Nanobody mutations against a DUF503 domain-containing protein

The target is a DUF503 domain-containing protein from Eubacteriales.

Target sequence: MVIAAVEIKLYLPWVHSLKEKRMAVKSVLQKTQHHFHVSAAEVDYQEVQQSAAIAFAVVTCTVGQANQVLQNIMDYVQAHTQAEITNIDRVIY

Starting nanobody, numbered sequentially along the chain: EVQLVESGGGLVQAGDSLRLSCTASGRTSEIGYMAWFRQAPGKEREFVSVISSDGGSTDYADSVRGRFSISADSAKNTVYLQMNSLKPEDTAVYYCAVLLFNLPPLVRKPGVYQHWGQGTQVTVSS

The two are predicted to dock like this:
């Protein structure tokens, strides 16, 4: 059993309110969660106007399968947000 | 998961050459890119060069283009940075880093890299 997670830090320079940031972050988070059927959450910077950290977690049979799912998640996130990706952390259990 | 060991740093004169190497061990099949970054005292870590794991794609910072050359020995999980025509401005700690994702637009960003070496000092005296 393999448990894998990725944390992605985002910078949103165009947003001018916390409400606007939360809407933009929620959009990519929910789209990605729905598309891949994975666990997803905003995990840091909830009260910071132009920053967010979002995370996704998956259970797979092998490390190779986990890496491929996480790669597909990263491709999807990159394609479905205008936010700048500033940091990527990955964990495999 | 991935361990990185750099070597080849040292003290040289302006105009000299150095060759850095970085060997990866552990779960190396996941590596998308291997890169060199550098950090001078009081400055932010800056991109130097990157090579894709298959050796097919390379990139260089403008400040080193034409002087530095990155190459890989994929059988040994080792990348090399050939540094020619060294300048005092190249003085820095040089870090090897691994990006575990295939994300070509992001390869110059230090924050997207998951594993880093301890660094090797390069000092270029005038």
């Amino acid at each position: 059993m393999v448990i894998a997670a990725v944390e992605i830090k985002l910078y949103l320079p165009w947003v001018h309110s916390l409400k606007e940031k939360r809407m933009a972050v929620k959009s990519v988070l929910q789209k990605t969660q729905h598309h891949f059927h994975v666990s997803a959450a905003e995990v840091d910077y909830q009260e910071v106007q132009q920053s967010a950290a979002i995370a996704f977690a998956v259970v797979t049979c092998t490390v190779g399968q986990a890496n491929q799912v996480l790669q597909n998640i990263m491709d999807y996130v990159q394609a479905h947000t205008q936010a700048e990706i500033t940091n990527i952390d990955r964990v495999i259990y | 998961e991935v361990q990185l060991v750099e070597s080849g740093g040292g003290l040289v004169q302006a105009g000299d050459s150095l060759r850095l190497s970085c060997t990866a061990s552990g779960r190396t099949s996941e590596i998308g890119y291997m890169a060199w970054f550098r950090q001078a005292p009081g400055k932010e870590r800056e991109f130097v060069s990157v090579i894709s794991s298959d050796g097919g794609s390379t990139d260089y910072a403008d400040s080193v283009r034409g002087r530095f050359s990155i190459s890989a020995d994929s059988a040994k999980n080792t990348v090399y940075l050939q540094m020619n025509s060294l300048k005092p401005e190249d003085t820095a700690v040089y870090y090897c880093a691994v990006l575990l994702f295939n994300l070509p637009p992001l390869v110059r960003k230090p924050g997207v890299y998951q594993h880093w070496g301890q660094g090797t000092q390069v000092t270029v005296s005038s």

All structures and binding effects described here are computed predictions, and none is a measurement.

Q: The binder's Pro105, in CDR3, only grazes Gln78 on the target's helix. What does P105S do?

A: The variant is expected to be a stronger binder and becomes the running best. Ser105 hydrogen-bonds to Gln78, so the gain probably comes from giving that amide a polar partner, which proline cannot supply.

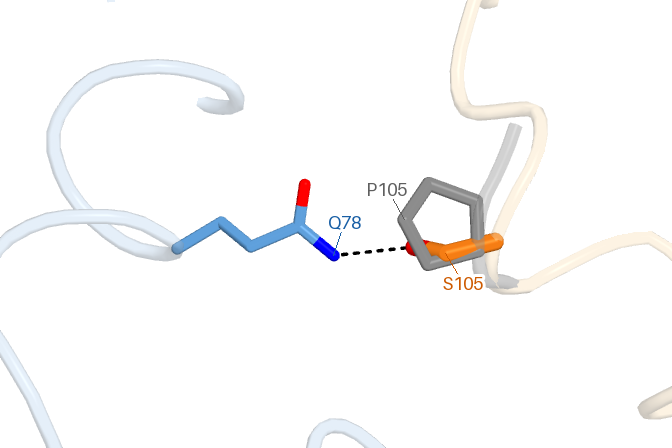
P105S near the target's Gln78, with the old side chain gray, the new one orange and target residues blue. The close-ups each come from a single predicted structure, whose polar contacts are dashed; the text counts only contacts that most of the models share.

Q: In CDR3, Phe101 nestles among the target's Leu70, Gln71, Met74, Ile88 and Arg90, while Val112 rests on Ile88. What follows from F101Y with V112Y?

A: A large predicted loss, with no reliable bound arrangement. A hydroxyl may be unwelcome in the mostly nonpolar pocket, or tyrosine too bulky at 112, but this step cannot separate the two. Neither is kept.

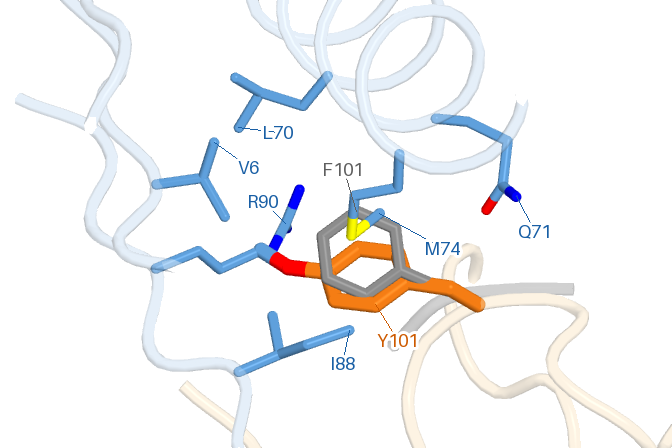
F101Y with the target's Leu70, Gln71, Met74, Ile88 and Arg90.

Q: Glu30 in CDR1 lies against the target's Asn67 and forms a salt bridge with Arg90. How does E30D fare?

A: Predicted binding is about the same, and the running best stands. Asp30 keeps the salt bridge, leans on Arg90 and hydrogen-bonds to Asn67, so the shorter acid apparently reaches well enough.

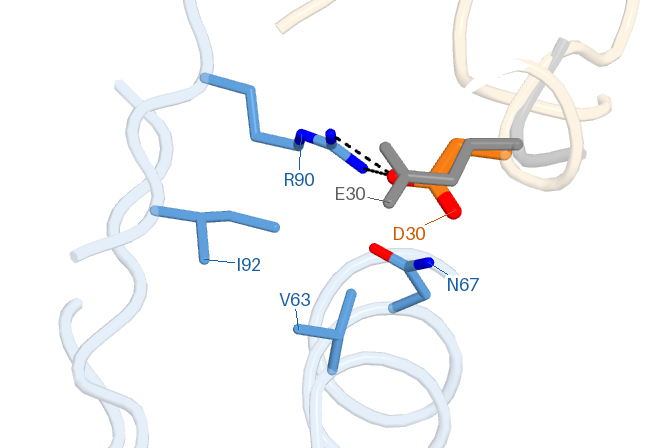
E30D with the target's Asn67 and Arg90.

Q: Phe101 sits between the target's helix and the strand carrying Ile88. What happens with F101N?

A: This is expected to be a much weaker binder and is dropped. No dependable complex emerges. A small polar amide is probably a poor substitute for a ring among leucine, methionine and isoleucine side chains.

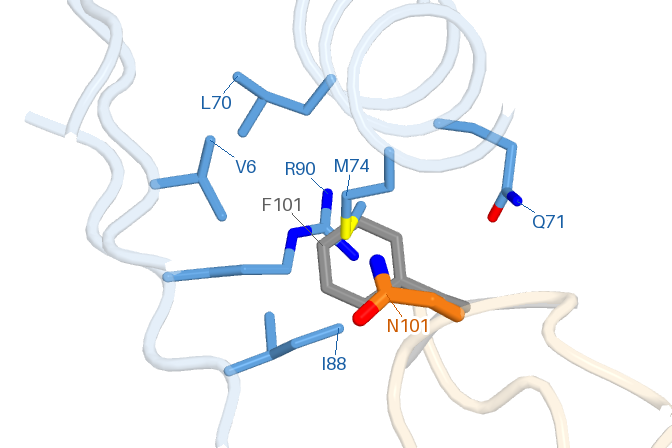
F101N with the target's Leu70, Met74 and Ile88.

Q: This step pairs F101L, in the same pocket, with L106I, where the CDR3 leucine touches the target's Ile85. What is the result?

A: The predicted loss is large, and both are discarded. Leu101 retains Gln71, Met74 and Ile88 but misses Leu70 and Arg90, while Ile106 leaves Ile85 and only brushes Gln78 and Ile88. The binder's Gln114 now rests on Arg90 but loses its hydrogen bond to the Ile88 backbone, and Glu30 loses its salt bridge. Either mutation could contribute.

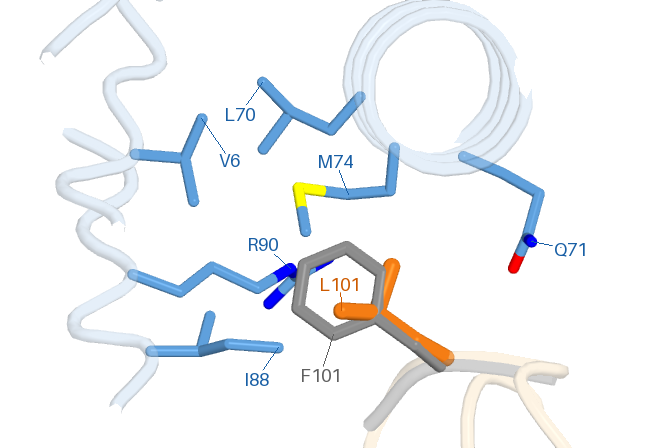
F101L with the target's Leu70, Gln71, Met74, Ile88 and Arg90.

Q: Leu100 in CDR3 lies along the target's Arg90, beside the pocket holding Phe101. What do L100V and F101Y do together?

A: Much weaker binding is predicted, without a trustworthy bound structure, so the running best stays. Both variants containing Tyr101 behave this way, which casts suspicion on it, though neither tests it alone.

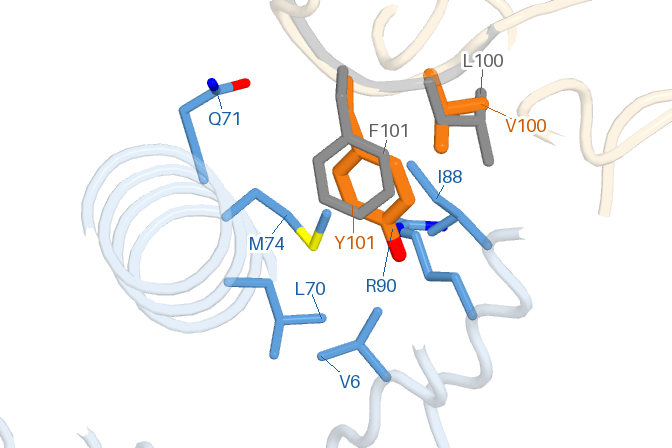
F101Y and L100V, overlaid on the earlier design's pose, with the target's Leu70, Met74, Ile88 and Arg90.

Q: Asn102 in CDR3 hydrogen-bonds through its backbone to the target's Gln71. What is the effect of N102Q?

A: No real change is predicted, and Asn102 stays. Gln102 makes the same bond, as might be expected of a contact that does not use the side chain.

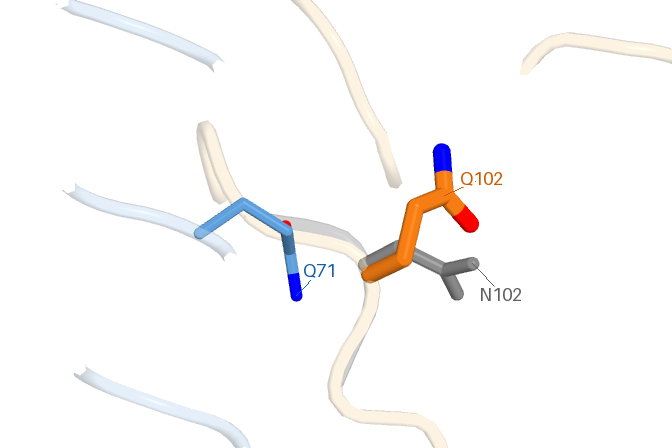
N102Q with the target's Gln71.

Q: The backbone of Gly111 in CDR3 hydrogen-bonds to the target's Asn87 and to the backbone of Ile88. How does G111L compare?

A: It is expected to be a weaker binder and is set aside. Leu111 keeps the Asn87 bond and adds side-chain contact there, but the bond to Ile88 disappears. A side chain may stop the two backbones from lining up closely.

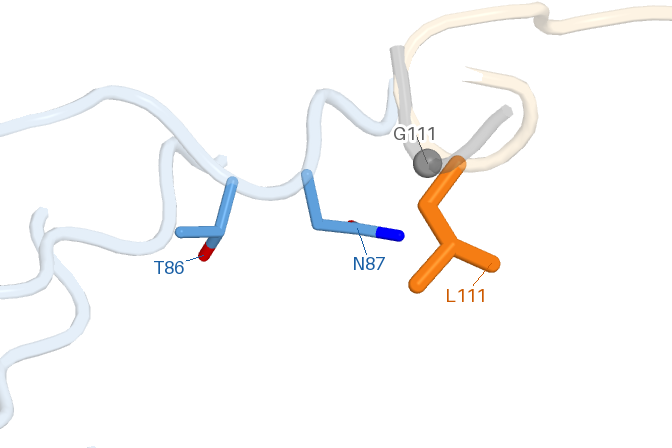
G111L with the target's Thr86 and Asn87.

Q: Asn102 holds the target's Gln71 through its main chain. What about N102G?

A: The result is a large predicted loss, with no convincing docked structure, and it is not kept. Glycine has the same bonding atoms, so the contacts do not explain this. Its flexibility may unsettle the loop next to Phe101.

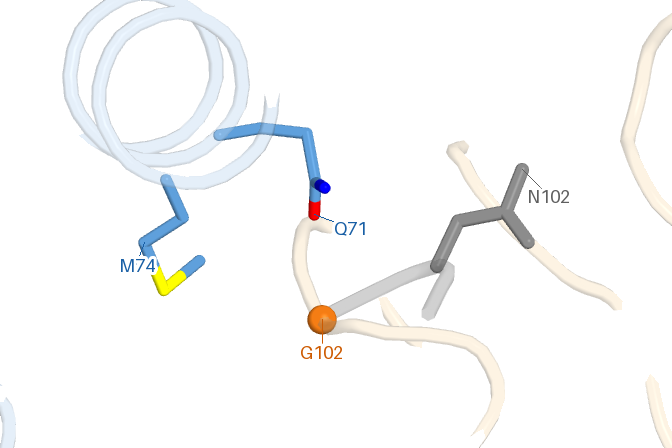
N102G with the target's Gln71 and Met74.

Q: The ring of Phe101 spans the pocket from the target's Leu70 to Arg90. How does F101T do?

A: A much weaker binder is expected, with no reliable placement on the target, and Phe101 remains. Threonine is short and partly polar, so it probably leaves the pocket underfilled.

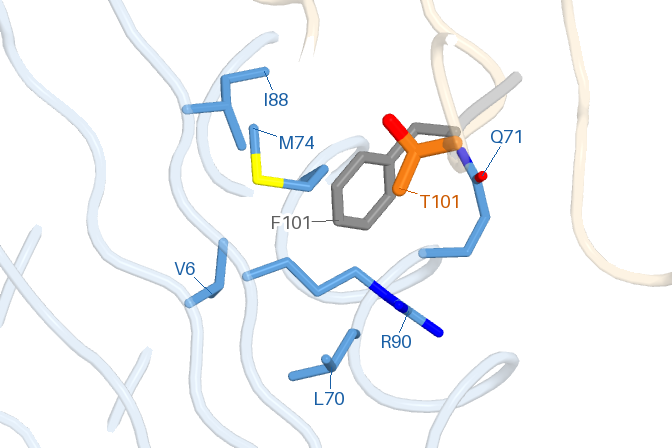
F101T, overlaid on the earlier design's pose, with the target's Leu70, Met74, Ile88 and Arg90.

Q: Phe101 touches the target's nonpolar Leu70, Met74 and Ile88, along with Gln71 and Arg90. What does F101L do alone?

A: It brings a large predicted loss and is dropped. Leu101 reaches all of these except Leu70, and the binder again loses the Glu30 salt bridge and the Gln114 hydrogen bond. Hydrophobicity alone seems insufficient: the ring's size and shape probably help seat the surrounding interface.

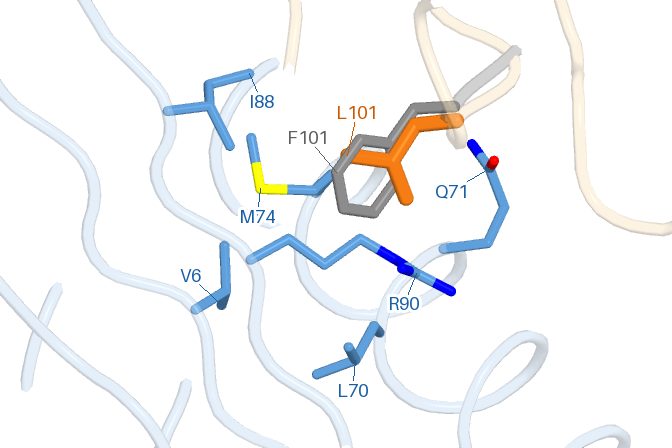
F101L with the target's Leu70, Gln71, Met74, Ile88 and Arg90.

Q: Neither Leu99 nor Val107 in CDR3 has a steady target contact. What comes of L99F with V107A?

A: Predicted binding holds level, and the running best is unchanged. Phe99 reaches the target's Ile88, while Ala107 has no lasting contact. The new packing may be worth little, or V107A may offset it.

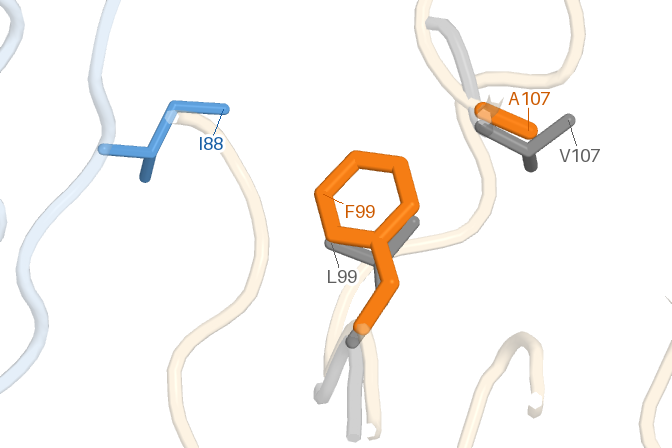
L99F and V107A, with the target's Ile88.

Q: Leu100 rests against the target's Arg90. How does L100M fare?

A: It is expected to bind about as well and is not adopted. Met100 covers Arg90 too, suggesting that another long nonpolar side chain can serve. The binder's Glu30 loses its salt bridge without an evident net cost.

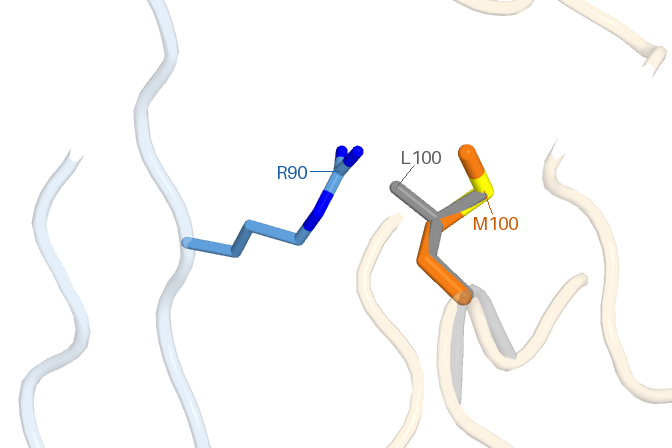
L100M with the target's Arg90.

Q: Glu30 contacts the target's Asn67 and Arg90, and Asn102 bonds to Gln71. What happens with E30S and N102L?

A: The prediction shows neither gain nor loss, so the running best stands. Ser30 only skims Asn67 and Arg90, and Leu102 preserves the backbone bond. The salt bridge appears dispensable, unless the leucine compensates for it.

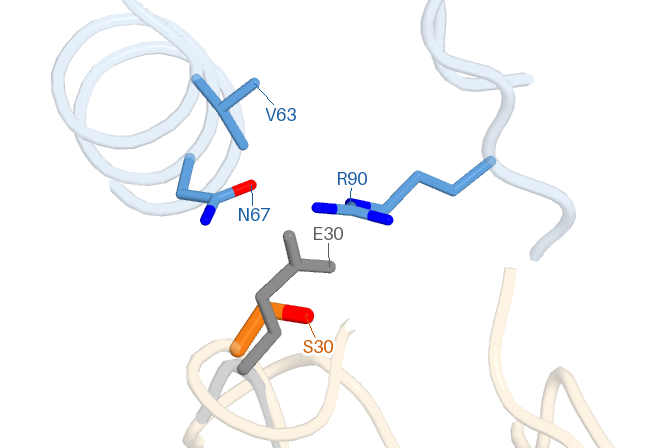
E30S with the target's Asn67 and Arg90.

Q: Ser105 hydrogen-bonds to the target's Gln78, and Val112 sits against Ile88. What do S105A and V112S do?

A: The pair is expected to make a much weaker binder and is discarded. Ala105 loses the hydrogen bond and merely brushes Ile85, while Ser112 hardly reaches Ile88. The binder's Leu100 also leaves Arg90, and its Lys109 loses a hydrogen bond to the Ile85 backbone. Both mutations remove plausible supports, so neither can be singled out.

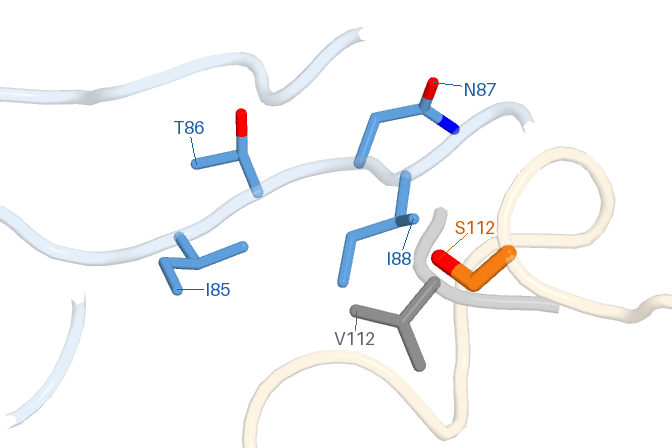
V112S with the target's Ile85, Asn87 and Ile88.

Q: Gly111 bonds to the target's Asn87 and Ile88, and Val112 also meets Ile88. What is the outcome of G111N with V112S?

A: A large loss is predicted, and neither is carried forward. Asn111 keeps the Asn87 bond but, like leucine, gives up the backbone pairing with Ile88, which Ser112 scarcely touches. Together they probably loosen the hold on this strand.

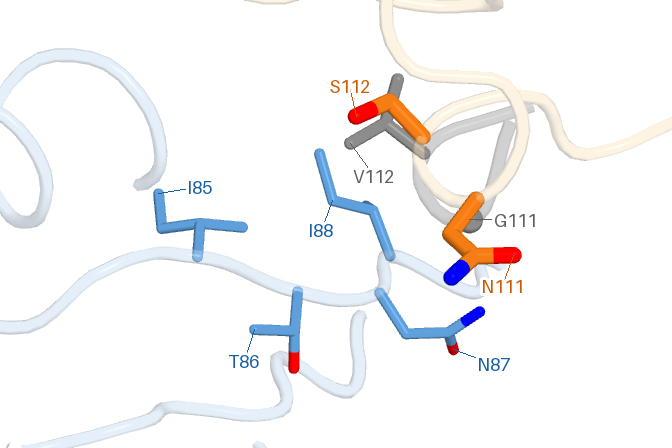
G111N and V112S with the target's Asn87 and Ile88.

Q: Ser105 is the binder's hydrogen-bond partner for the target's Gln78. How does S105N compare?

A: Predicted binding is essentially unchanged, and Ser105 stays. Asn105 also bonds to Gln78, suggesting that the polar contact matters more than which residue provides it.

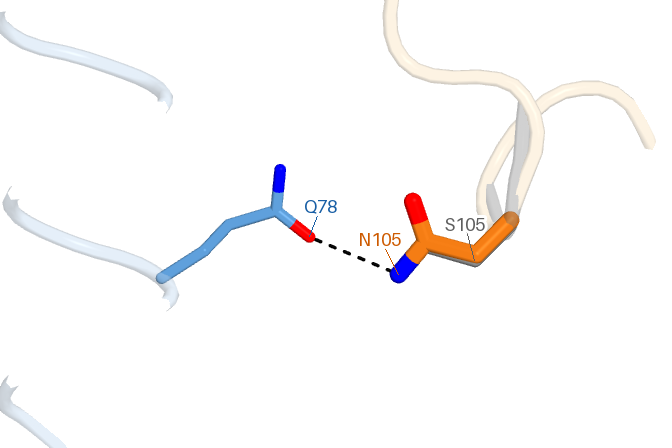
S105N with the target's Gln78.

Q: Gly32 in CDR1 and Leu99 in CDR3 both lack steady target contacts. What follows from G32K with L99F?

A: This is a predicted gain, and the variant becomes the running best. Phe99 settles against the target's Ile88, while Lys32 has no persistent contact. Since L99F gave no gain alongside V107A, the contacts do not fully explain the result, and the credit belongs to the pair.

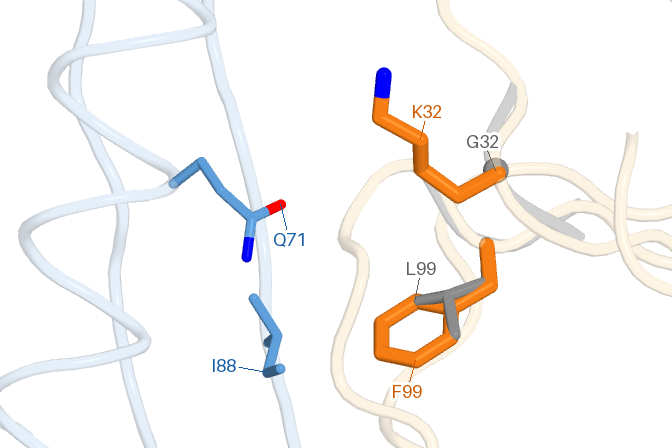
L99F and G32K, with the target's Gln71 and Ile88.

The overall best design carries G32K, L99F and P105S. It has a confidently modelled interface and is expected to be a much stronger binder than the starting nanobody.

Final sequence: EVQLVESGGGLVQAGDSLRLSCTASGRTSEIKYMAWFRQAPGKEREFVSVISSDGGSTDYADSVRGRFSISADSAKNTVYLQMNSLKPEDTAVYYCAVFLFNLPSLVRKPGVYQHWGQGTQVTVSS

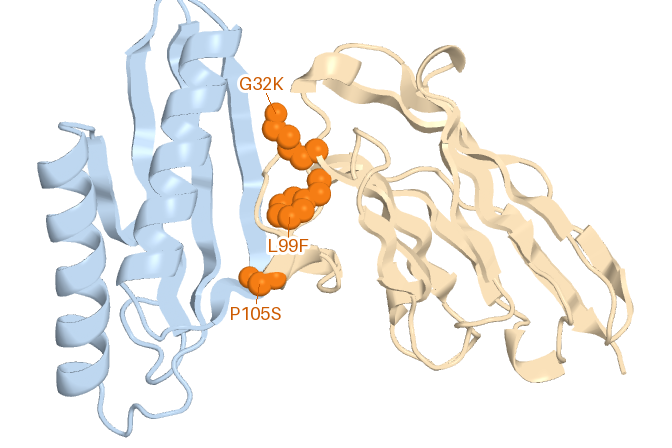
The final complex, with the target pale blue, the binder pale orange and side chains that differ from the start as orange spheres.

Against this target, the predictions favor phenylalanine at binder position 101, filling the pocket formed by the target's Leu70, Gln71, Met74, Ile88 and Arg90. Along the target's strand, they favor Gly111 for backbone pairing with Ile88 and nonpolar side chains around it, with Val112 on Ile88, Leu106 on Ile85, and leucine or methionine at 100 on Arg90. Phe99 adds contact with Ile88, but its predicted benefit appears only together with Lys32.

On the helix, the target's Gln78 favors a hydrogen-bonding partner at 105, either serine or asparagine. Binder positions 30 and 102 are more tolerant, though 102 appears to need a side chain. The predictions argue against smaller or polar residues at 101, glycine at 102 and a side chain at 111. They also advise caution with Tyr101 and with serine or tyrosine at 112, which appear only in paired mutations with large predicted losses.